The starting design is an antibody Fv set against a bacterial DUF4437 domain-containing protein.

Starting design: VH: QVQLVESGGGVVQPGRSLRLSCAASGFTFSEFGMHWVRQAPGKGLEWVAIIRWNGSKKYYADSVKGRFTISRDNSKNTLHLQMNSLRAEDTAIYYCARPLQGGSGRGFWAVMAVWGQGTTVTVSS VL: QSVLTQPPSVSEAPRQRVTISCSGSSSNIGGFSVNWYQQFPGKAPKLLIYYDSMRLSGVSDRFSGSKSGTSASLAISGLQSEDEAYYYCAAADSSSNSVVFGGGTKLTVL

Target: MKRVVAHTRELEWVDGPYPGVKMKVFPSDIESGTYTILLDVPPGARLEQHDEPLNEVFYILSGTVTIEGKACTEGTYYFTPAGMSHGPFETQEGCLILVTKFSR

Predicted complex (target, then binder):
């Protein structure tokens, strides 16, 4: 595993894991299944509740997302341990989220 | 070394059953969904089935629904495909494949980064 | 009967550039990223491009992917004889809860 330094302007927006969601994918070790992405979630989007096999950190960079009924704004750190259900995620205005998924 | 090894292929008559296995090593198997993909002689790739990392959801191509069952044993790091009521059209090389990334999002598990070398199934009289 | 449409074959001279197209719909390419696989005769497929345009580690920068609307393209520049292979596009599909492939494109280097 190597040190990575990457600026988001060097990355392209691609379609994300859900319809309508765009992402930028930071360089990572693809064999481990661990990754960091920047998610651009459009206004009115709803991402359904689900279980994750990996630990997951959300950090809200801008906008507001409602997670399990709680409004999360810029600066919010949201950690979900592997195997725990989370969501749904909803946003009226749209949001920008840094997401890291990693093994226990 | 991340590796997938398929087994269980063979020659069978139409209407019979066959069970394929895929042994996984070099990664945490229980963190990934798993696919079966097949390729008929001289033809392209055809997606067959996927099973979620914990086995809670399974999806099948229309061509195999009701006849094939995907399953997994996370304690043994194995993926299986039970193929019943085999037809000549099921003749193919069968590959197991692992997604690039763990996770439940459809876009994440659709990228097949690791492939086995395949096991051949021939259905003929 | 592939869900994603690719030309059956393309050909071009060495050192030139070729583009392989992949056409889908709003339920697949329109909403999900496109992946590209290379397959040599007698071998398993190998991932080249994922998330529309990301190259897998070790893949030459002569390979590039792009997407617009419901269509995607794989471009290969500086063609070499070792690029002769079948190339497949793929994406998730929301209408069938599945993964869909193109029919494959045979690349011939003249």
């Amino acid at each position: 595993m190597k040190r990575v330094v990457a600026h988001t302007r060097e990355l392209e927006w691609v379609d994300g894991p859900y319809p309508g969601v765009k992402m930028k994918v930071f360089p990572s070790d693809i064999e481990s299944g661990t990754y960091t992405i920047l998610l651009d979630v459009p206004p009115g989007a709803r991402l359904e509740q689900h279980d994750e096999p990996l630990n997951e950190v959300f950090y809200i960079l801008s906008g507001t997302v409602t997670i399990e009924g709680k409004a999360c704004t810029e600066g919010t750190y949201y950690f979900t341990p592997a195997g725990m259900s989370h969501g749904p995620f909803e946003t009226q205005e749209g949001c920008l989220i840094l997401v890291t998924k990693f093994s226990r | 070394q991340v590796q997938l090894v398929e087994s269980g292929g063979g020659v069978v008559q139409p209407g019979r059953s066959l069970r394929l296995s895929c042994a996984a090593s070099g990664f945490t198997f229980s963190e990934f969904g798993m696919h079966w993909v097949r390729q008929a002689p001289g033809k392209g790739l055809e997606w067959v089935a996927i099973i979620r990392w914990n086995g809670s959801k399974k999806y099948y191509a229309d061509s195999v629904k009701g006849r094939f069952t995907i399953s997994r044993d996370n304690s043994k790091n194995t993926l299986h495909l039970q193929m019943n009521s085999l037809r000549a059209e099921d003749t193919a090389i069968y590959y197991c494949a692992r997604p690039l990334q763990g996770g439940s999002g459809r876009g994440f598990w659709a990228v097949m980064a690791v492939w086995g070398q395949g096991t051949t199934v021939t259905v003929s009289s | 009967q592939s869900v994603l449409t690719q030309p059956p074959s393309v050909s071009e001279a060495p050192r030139q550039r070729v583009t392989i197209s992949c056409s889908g719909s709003s339920s697949n390419i329109g909403g999900f990223s496109v992946n590209w696989y290379q397959q040599f005769p007698g071998k398993a497929p190998k991932l080249l491009i994922y998330y529309d345009s990301m190259r897998l580690s070790g893949v030459s920068d002569r390979f590039s992917g792009s997407k617009s609307g419901t269509s995607a393209s794989l471009a290969i520049s500086g063609l070499q004889s070792e690029d002769e292979a079948y190339y497949y596009c793929a994406a998730a599909d929301s209408s069938s809860n599945s993964v869909v492939f193109g029919g494959g494109t045979k690349l011939t280097v003249l």

Binder residues carry H: or L: for the heavy or light chain, target residues have no prefix, and numbering is sequential along each chain. All structures and outcomes here are computed predictions, plausible but untested by experiment.

In CDR-H3, H:Phe108 lies against Pro17, Met23, Tyr35 and Ile37, while H:Leu100 meets Ile30. CDR-H2 reaches Asp51 to Pro53. The light chain covers Pro19, Met23 and Val25, and L:Lys67 forms a salt bridge with Asp15.

## Candidate 1

What do H:Phe32Met, H:Phe108Ile, L:Gly31Asp and L:Ser33Thr do together? Predicted binding is far weaker, with no reliable placement on the target. Of these positions, only H:Phe108 has substantial contacts in the parent, so losing its ring is a plausible, unproven cause.

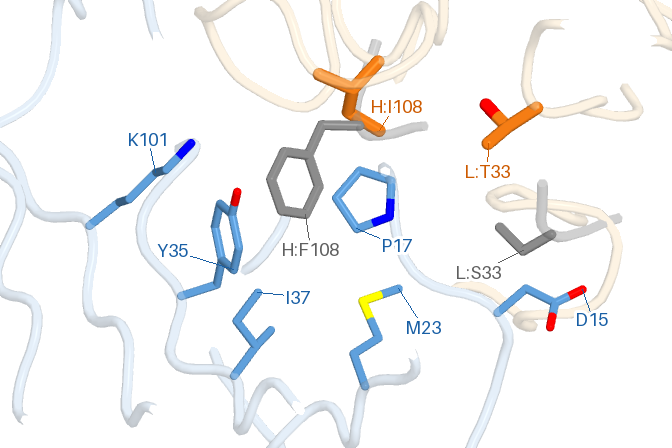
H:Phe108Ile and L:Ser33Thr near Asp15, Pro17, Met23 and Tyr35, with old side chains gray, new ones orange and target residues blue. The close-ups each come from a single predicted structure, whose polar contacts are dashed; some don't hold up in repeat predictions, and the text doesn't count them.

## Candidate 2

How about H:Ser30Thr, H:Leu100Met, L:Tyr51Thr and L:Asp52Asn? The candidate is about level by the score, and the parent stays. H:Met100 still meets Ile30, and H:Thr30 remains peripheral. L:Thr51 trades Met23 and Val25 for Val14, while L:Asn52 replaces a like-charge encounter with Asp15 by a hydrogen bond. Gains and losses may cancel.

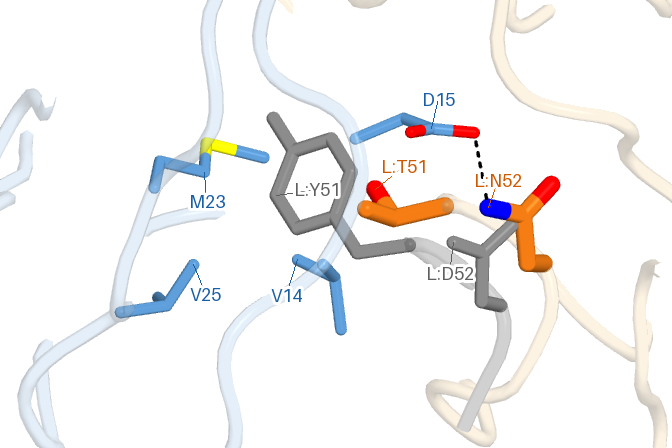
L:Tyr51Thr and L:Asp52Asn with Val14, Asp15, Met23 and Val25.

## Candidate 3

What follows from H:Arg52Tyr, H:Trp53Gln and H:Gly102Asp? The candidate underperforms in silico, and its placement is uncertain. In the parent, H:Arg52 hydrogen-bonds to the Asp51 backbone, H:Trp53 rests on Glu52 and Pro53, and the H:Gly102 backbone bonds to Tyr35. Disturbing any of these could matter.

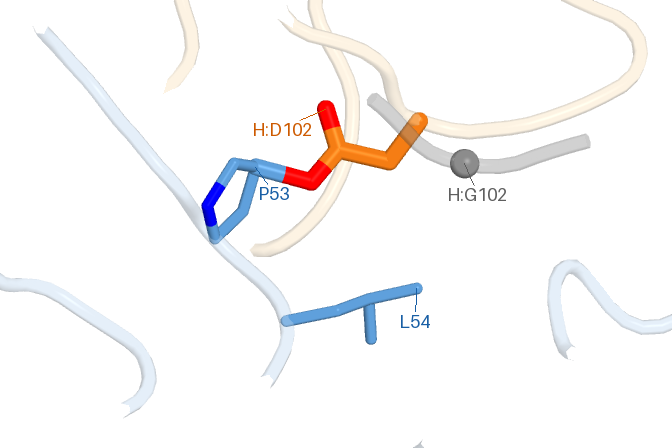
H:Gly102Asp with Pro53 and Leu54.

## Candidate 4

And H:Phe32Ile, H:Arg52Gln and H:Phe108His? This combination is far inferior by the score and yields no trustworthy complex. The smaller, more polar histidine may suit the patch around Met23 and Ile37 poorly, though the arginine's bond to Asp51 is also at stake.

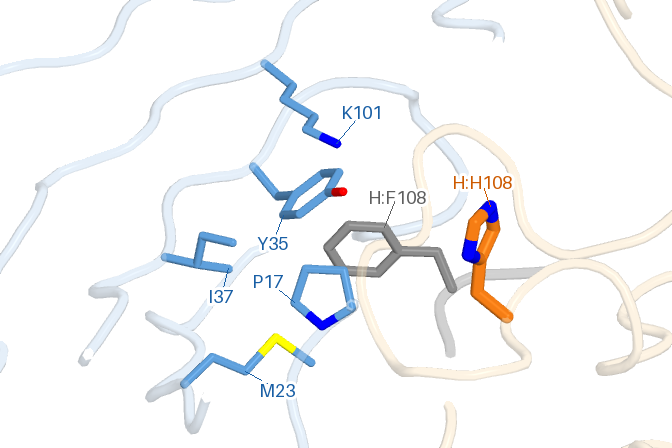
H:Phe108His with Pro17, Met23, Tyr35 and Ile37.

## Candidate 5

Where do H:Glu31Gln, H:Gly102Tyr, L:Phe32Thr and L:Ser33Thr lead? Predicted binding is much weaker, and the new contacts are uncertain. Tyrosine may crowd the spot where glycine approaches Tyr35. The mutations also remove the ring on Pro19 and alter the hydrogen-bond partner of Ser103.

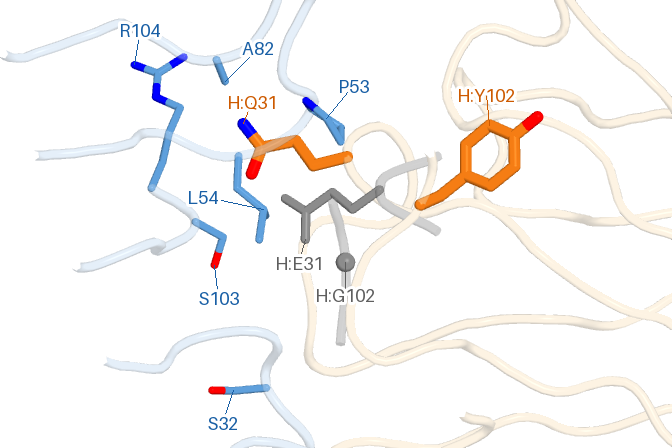
H:Glu31Gln and H:Gly102Tyr with Pro53, Leu54 and Ser103.

## Candidate 6

What happens with H:Arg52Thr, H:Asn54Gly and H:Gly107Asp? The candidate underperforms badly in silico, without a dependable binding position. The parent's H:Gly107 bonds to Pro17 backbone to backbone, a geometry that may need glycine, but losing the arginine could also contribute.

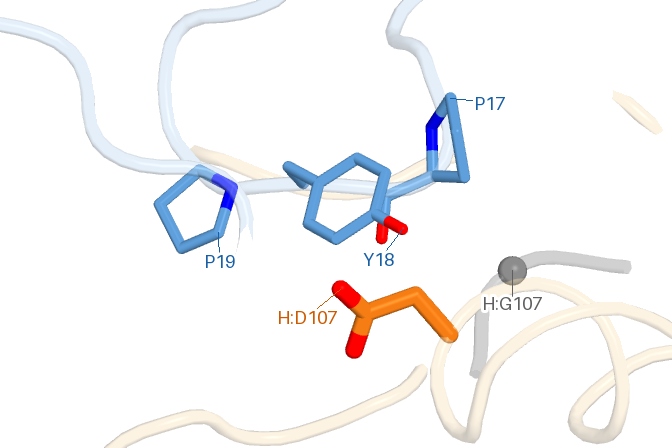
H:Gly107Asp with Pro17, Tyr18 and Pro19.

## Candidate 7

What does H:Leu100Lys do alone? It makes predicted binding far weaker and leaves the placement unresolved. Leucine and methionine both sit against Ile30, which suggests that this nonpolar contact tolerates a new shape more readily than a positive charge.

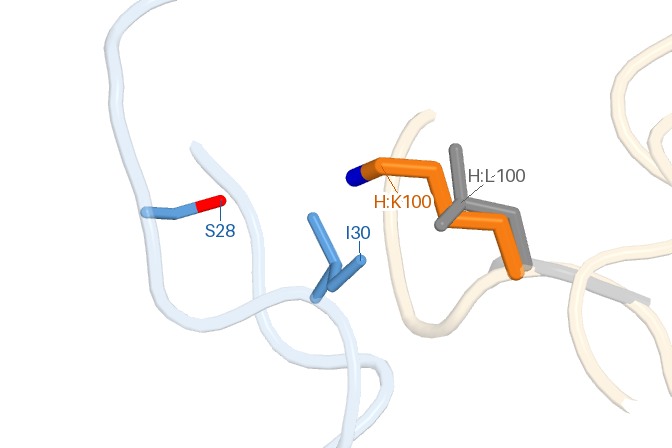
H:Leu100Lys, laid onto the parent's pose, with Ser28 and Ile30.

## Candidate 8

How do H:Gly102Lys, H:Gly103His, L:Ser53Ile and L:Leu56Ile fare? By the score they are far inferior, and no credible arrangement emerges. Only H:Gly102 has a firm contact in the parent. Its replacement again accompanies a loss, hinting at limited room, although the mutation is not isolated.

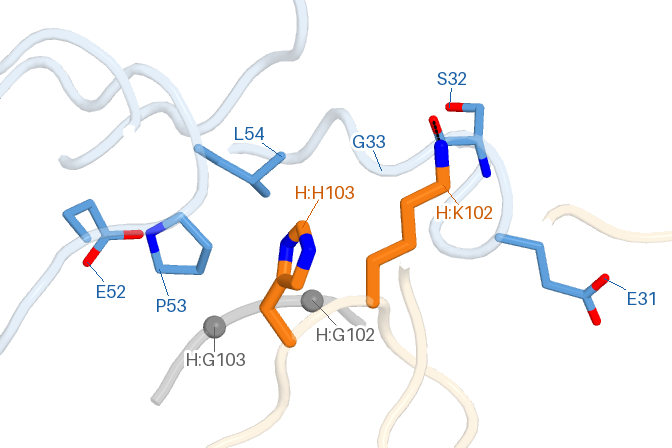
H:Gly102Lys and H:Gly103His with target Glu31, Ser32, Glu52 and Pro53.

## Candidate 9

What about L:Ser53Tyr by itself? The modelled interface improves, and this becomes the parent. Serine only grazes Glu12 and Val14, whereas tyrosine lies against both and hydrogen-bonds to the Glu12 backbone. Its longer reach probably fills unused space. Next door, L:Met54 gains contact with Val25.

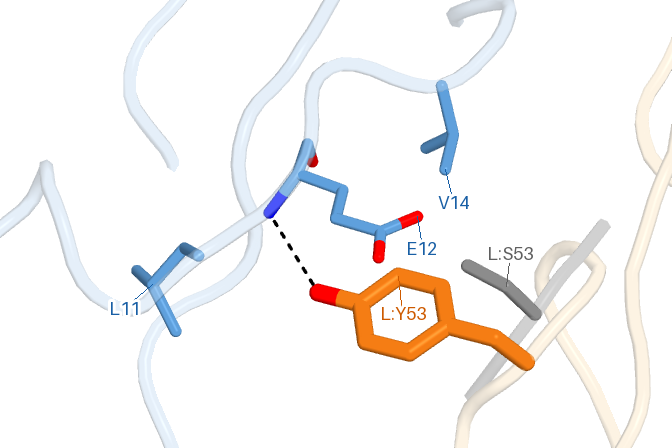
L:Ser53Tyr with Leu11, Glu12 and Val14.

## Candidate 10

What comes of H:Gln101Leu, H:Gly103Tyr, L:Asp52Ala and L:Ser57Asp? The modelled interface deteriorates. H:Tyr103 engages Tyr35 and Lys101, but H:Leu101 loses Ile30, L:Ala52 loses Val14, and L:Asp57 brings a like charge near Asp29. The binder shifts, parting H:Ser104 from Glu52 and H:Phe108 from Pro17. These costs apparently outweigh the gains.

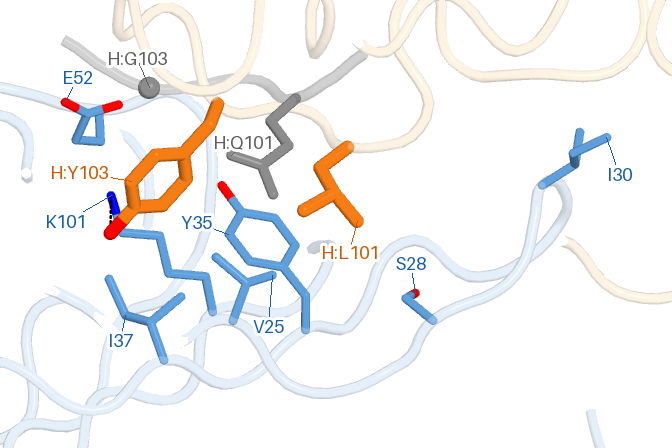
H:Gly103Tyr and H:Gln101Leu with Ile30, Tyr35, Glu52 and Lys101.

## Candidate 11

How do H:Ser56Lys, H:Arg106Ile, L:Met54Leu and L:Ser94Tyr compare? They outperform the parent in silico and are all carried forward. Previously idle positions engage, probably explaining the gain: H:Lys56 forms a salt bridge with Asp51, and L:Tyr94 rests on Pro19. H:Ile106 keeps the backbone bond to Pro17, and L:Leu54 stays on Val25.

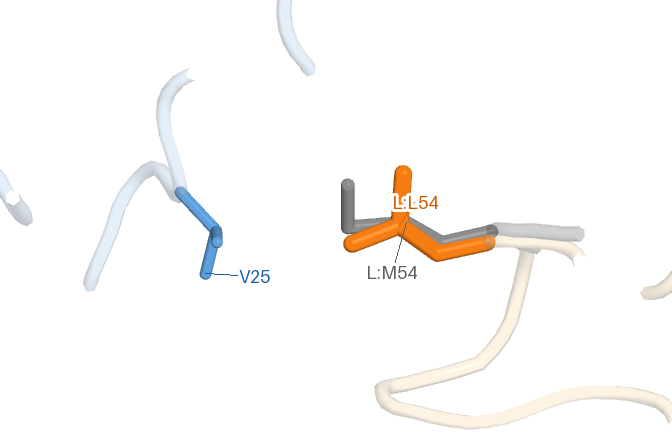
L:Met54Leu with Val25.

## Candidate 12

What is the effect of L:Phe32Glu, L:Leu54Arg and L:Tyr94Arg? Predicted binding is weaker. L:Arg54 bonds to the Val25 backbone and L:Arg94 still meets Pro19, but L:Glu32 gives up the ring's contact with Tyr18 and Pro19. CDR-H3 also loses its backbone bonds to Pro17, so a looser hold on this loop may be responsible.

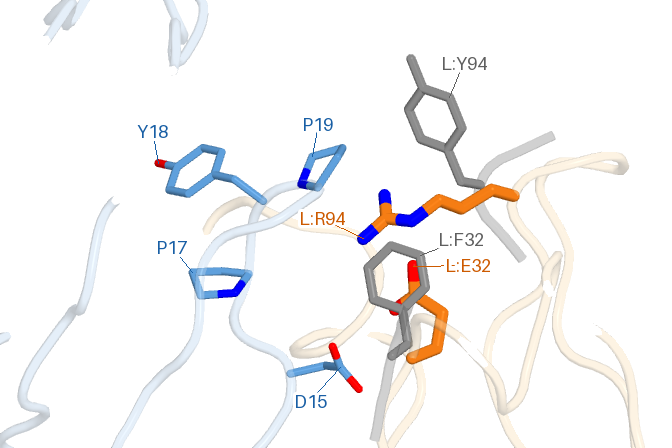
L:Phe32Glu and L:Tyr94Arg with Asp15, Pro17, Tyr18 and Pro19.

## Candidate 13

What does H:Gly103Ser bring? Predicted binding is essentially unchanged, so the parent remains. Serine hydrogen-bonds to Tyr35 and Lys101, which glycine merely brushes. However, H:Gly102 loses its bond to Tyr35 and H:Ser104 leaves His50, suggesting an even trade.

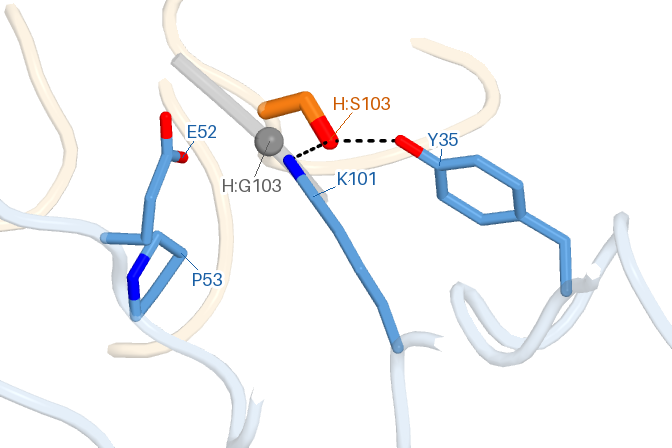
H:Gly103Ser with Tyr35, Glu52, Pro53 and Lys101.

## Candidate 14

And H:Gly103Ser combined with H:Gly105Pro and L:Gly31Ala? This candidate is superior by the score and becomes the parent. H:Pro105 settles against Pro17 and Tyr18, which glycine only skims, while H:Ser103 and L:Ala31 make little contact. H:Arg52 takes over the Asp51 salt bridge from H:Lys56. Proline may help by adding nonpolar surface and stiffening the loop, but it is not tested alone.

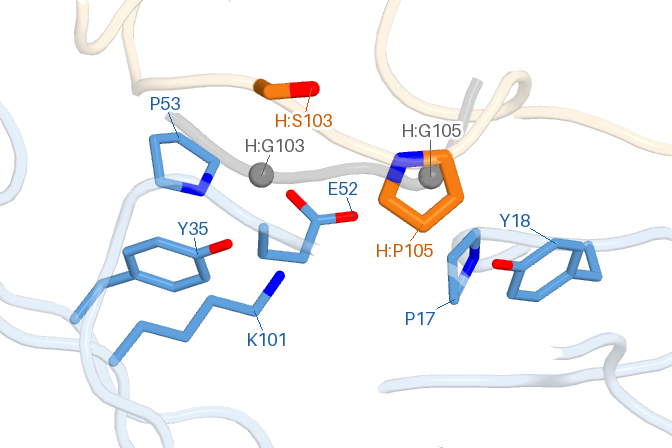
H:Gly103Ser and H:Gly105Pro with Pro17, Tyr18, Glu52 and Lys101.

## Candidate 15

How does L:Tyr53Asn fare? The modelled interface deteriorates sharply. Asparagine scarcely reaches Glu12 and Val14, and the bond to the Glu12 backbone disappears, as does the salt bridge from H:Arg52 to Asp51. Like serine, it seems too short.

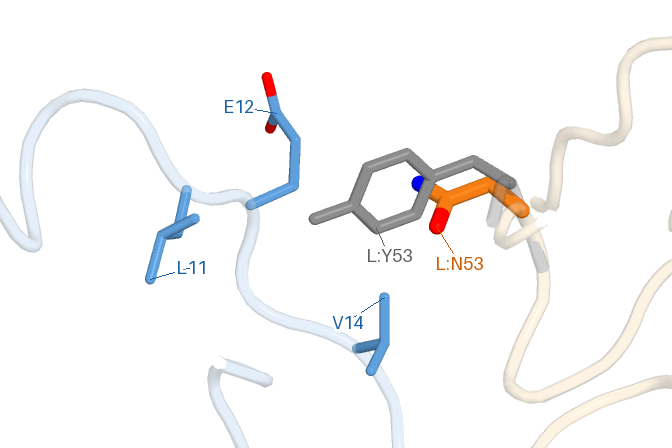
L:Tyr53Asn with Leu11, Glu12 and Val14.

## Candidate 16

What about L:Tyr53Arg? It underperforms the parent in silico. Arginine lies along Glu12 and Val14 and forms a salt bridge with Glu12, yet lacks tyrosine's backbone bond, and H:Arg52 again loses its salt bridge. Length and charge appear to replace only part of what tyrosine offers.

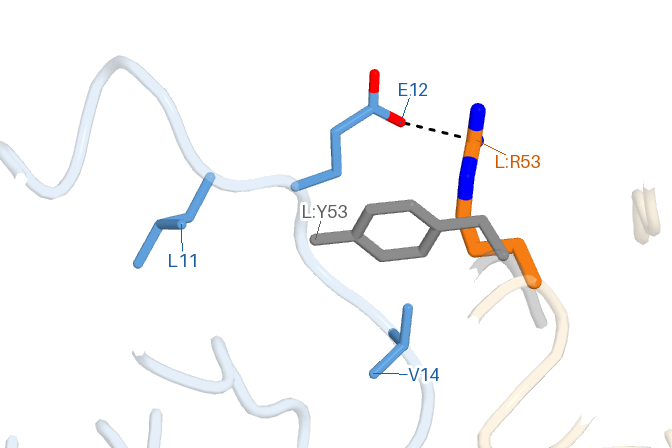
L:Tyr53Arg with Leu11, Glu12 and Val14.

## The resulting design

Candidate 14 is the overall best, with far stronger predicted binding than the start. It carries H:Ser56Lys, H:Gly103Ser, H:Gly105Pro, H:Arg106Ile, L:Gly31Ala, L:Ser53Tyr, L:Met54Leu and L:Ser94Tyr.

Final design: VH: QVQLVESGGGVVQPGRSLRLSCAASGFTFSEFGMHWVRQAPGKGLEWVAIIRWNGKKKYYADSVKGRFTISRDNSKNTLHLQMNSLRAEDTAIYYCARPLQGSSPIGFWAVMAVWGQGTTVTVSS VL: QSVLTQPPSVSEAPRQRVTISCSGSSSNIGAFSVNWYQQFPGKAPKLLIYYDYLRLSGVSDRFSGSKSGTSASLAISGLQSEDEAYYYCAAADYSSNSVVFGGGTKLTVL

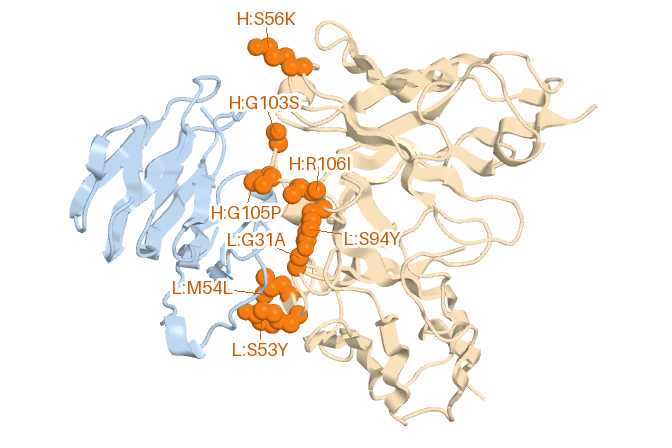
The whole final complex, with the target pale blue, the binder pale orange and side chains that differ from the start as orange spheres.

## What the target wants

The predictions most clearly favor L:Tyr53, which spans Glu12 and Val14 and bonds to the backbone, and a nonpolar residue such as H:Leu100 against Ile30. Combined mutations give less direct support for rings around Pro17 to Pro19 (H:Pro105, H:Phe108, L:Phe32 and L:Tyr94), a positive charge beside Asp51, and H:Trp53 on Pro53.

They disfavor lysine against Ile30 and short polar replacements for L:Tyr53. More tentatively, they argue against replacing H:Gly102 or H:Gly107, or putting an acid near Asp29. A new hydrogen bond or salt bridge need not strengthen predicted binding when existing contacts are lost in exchange.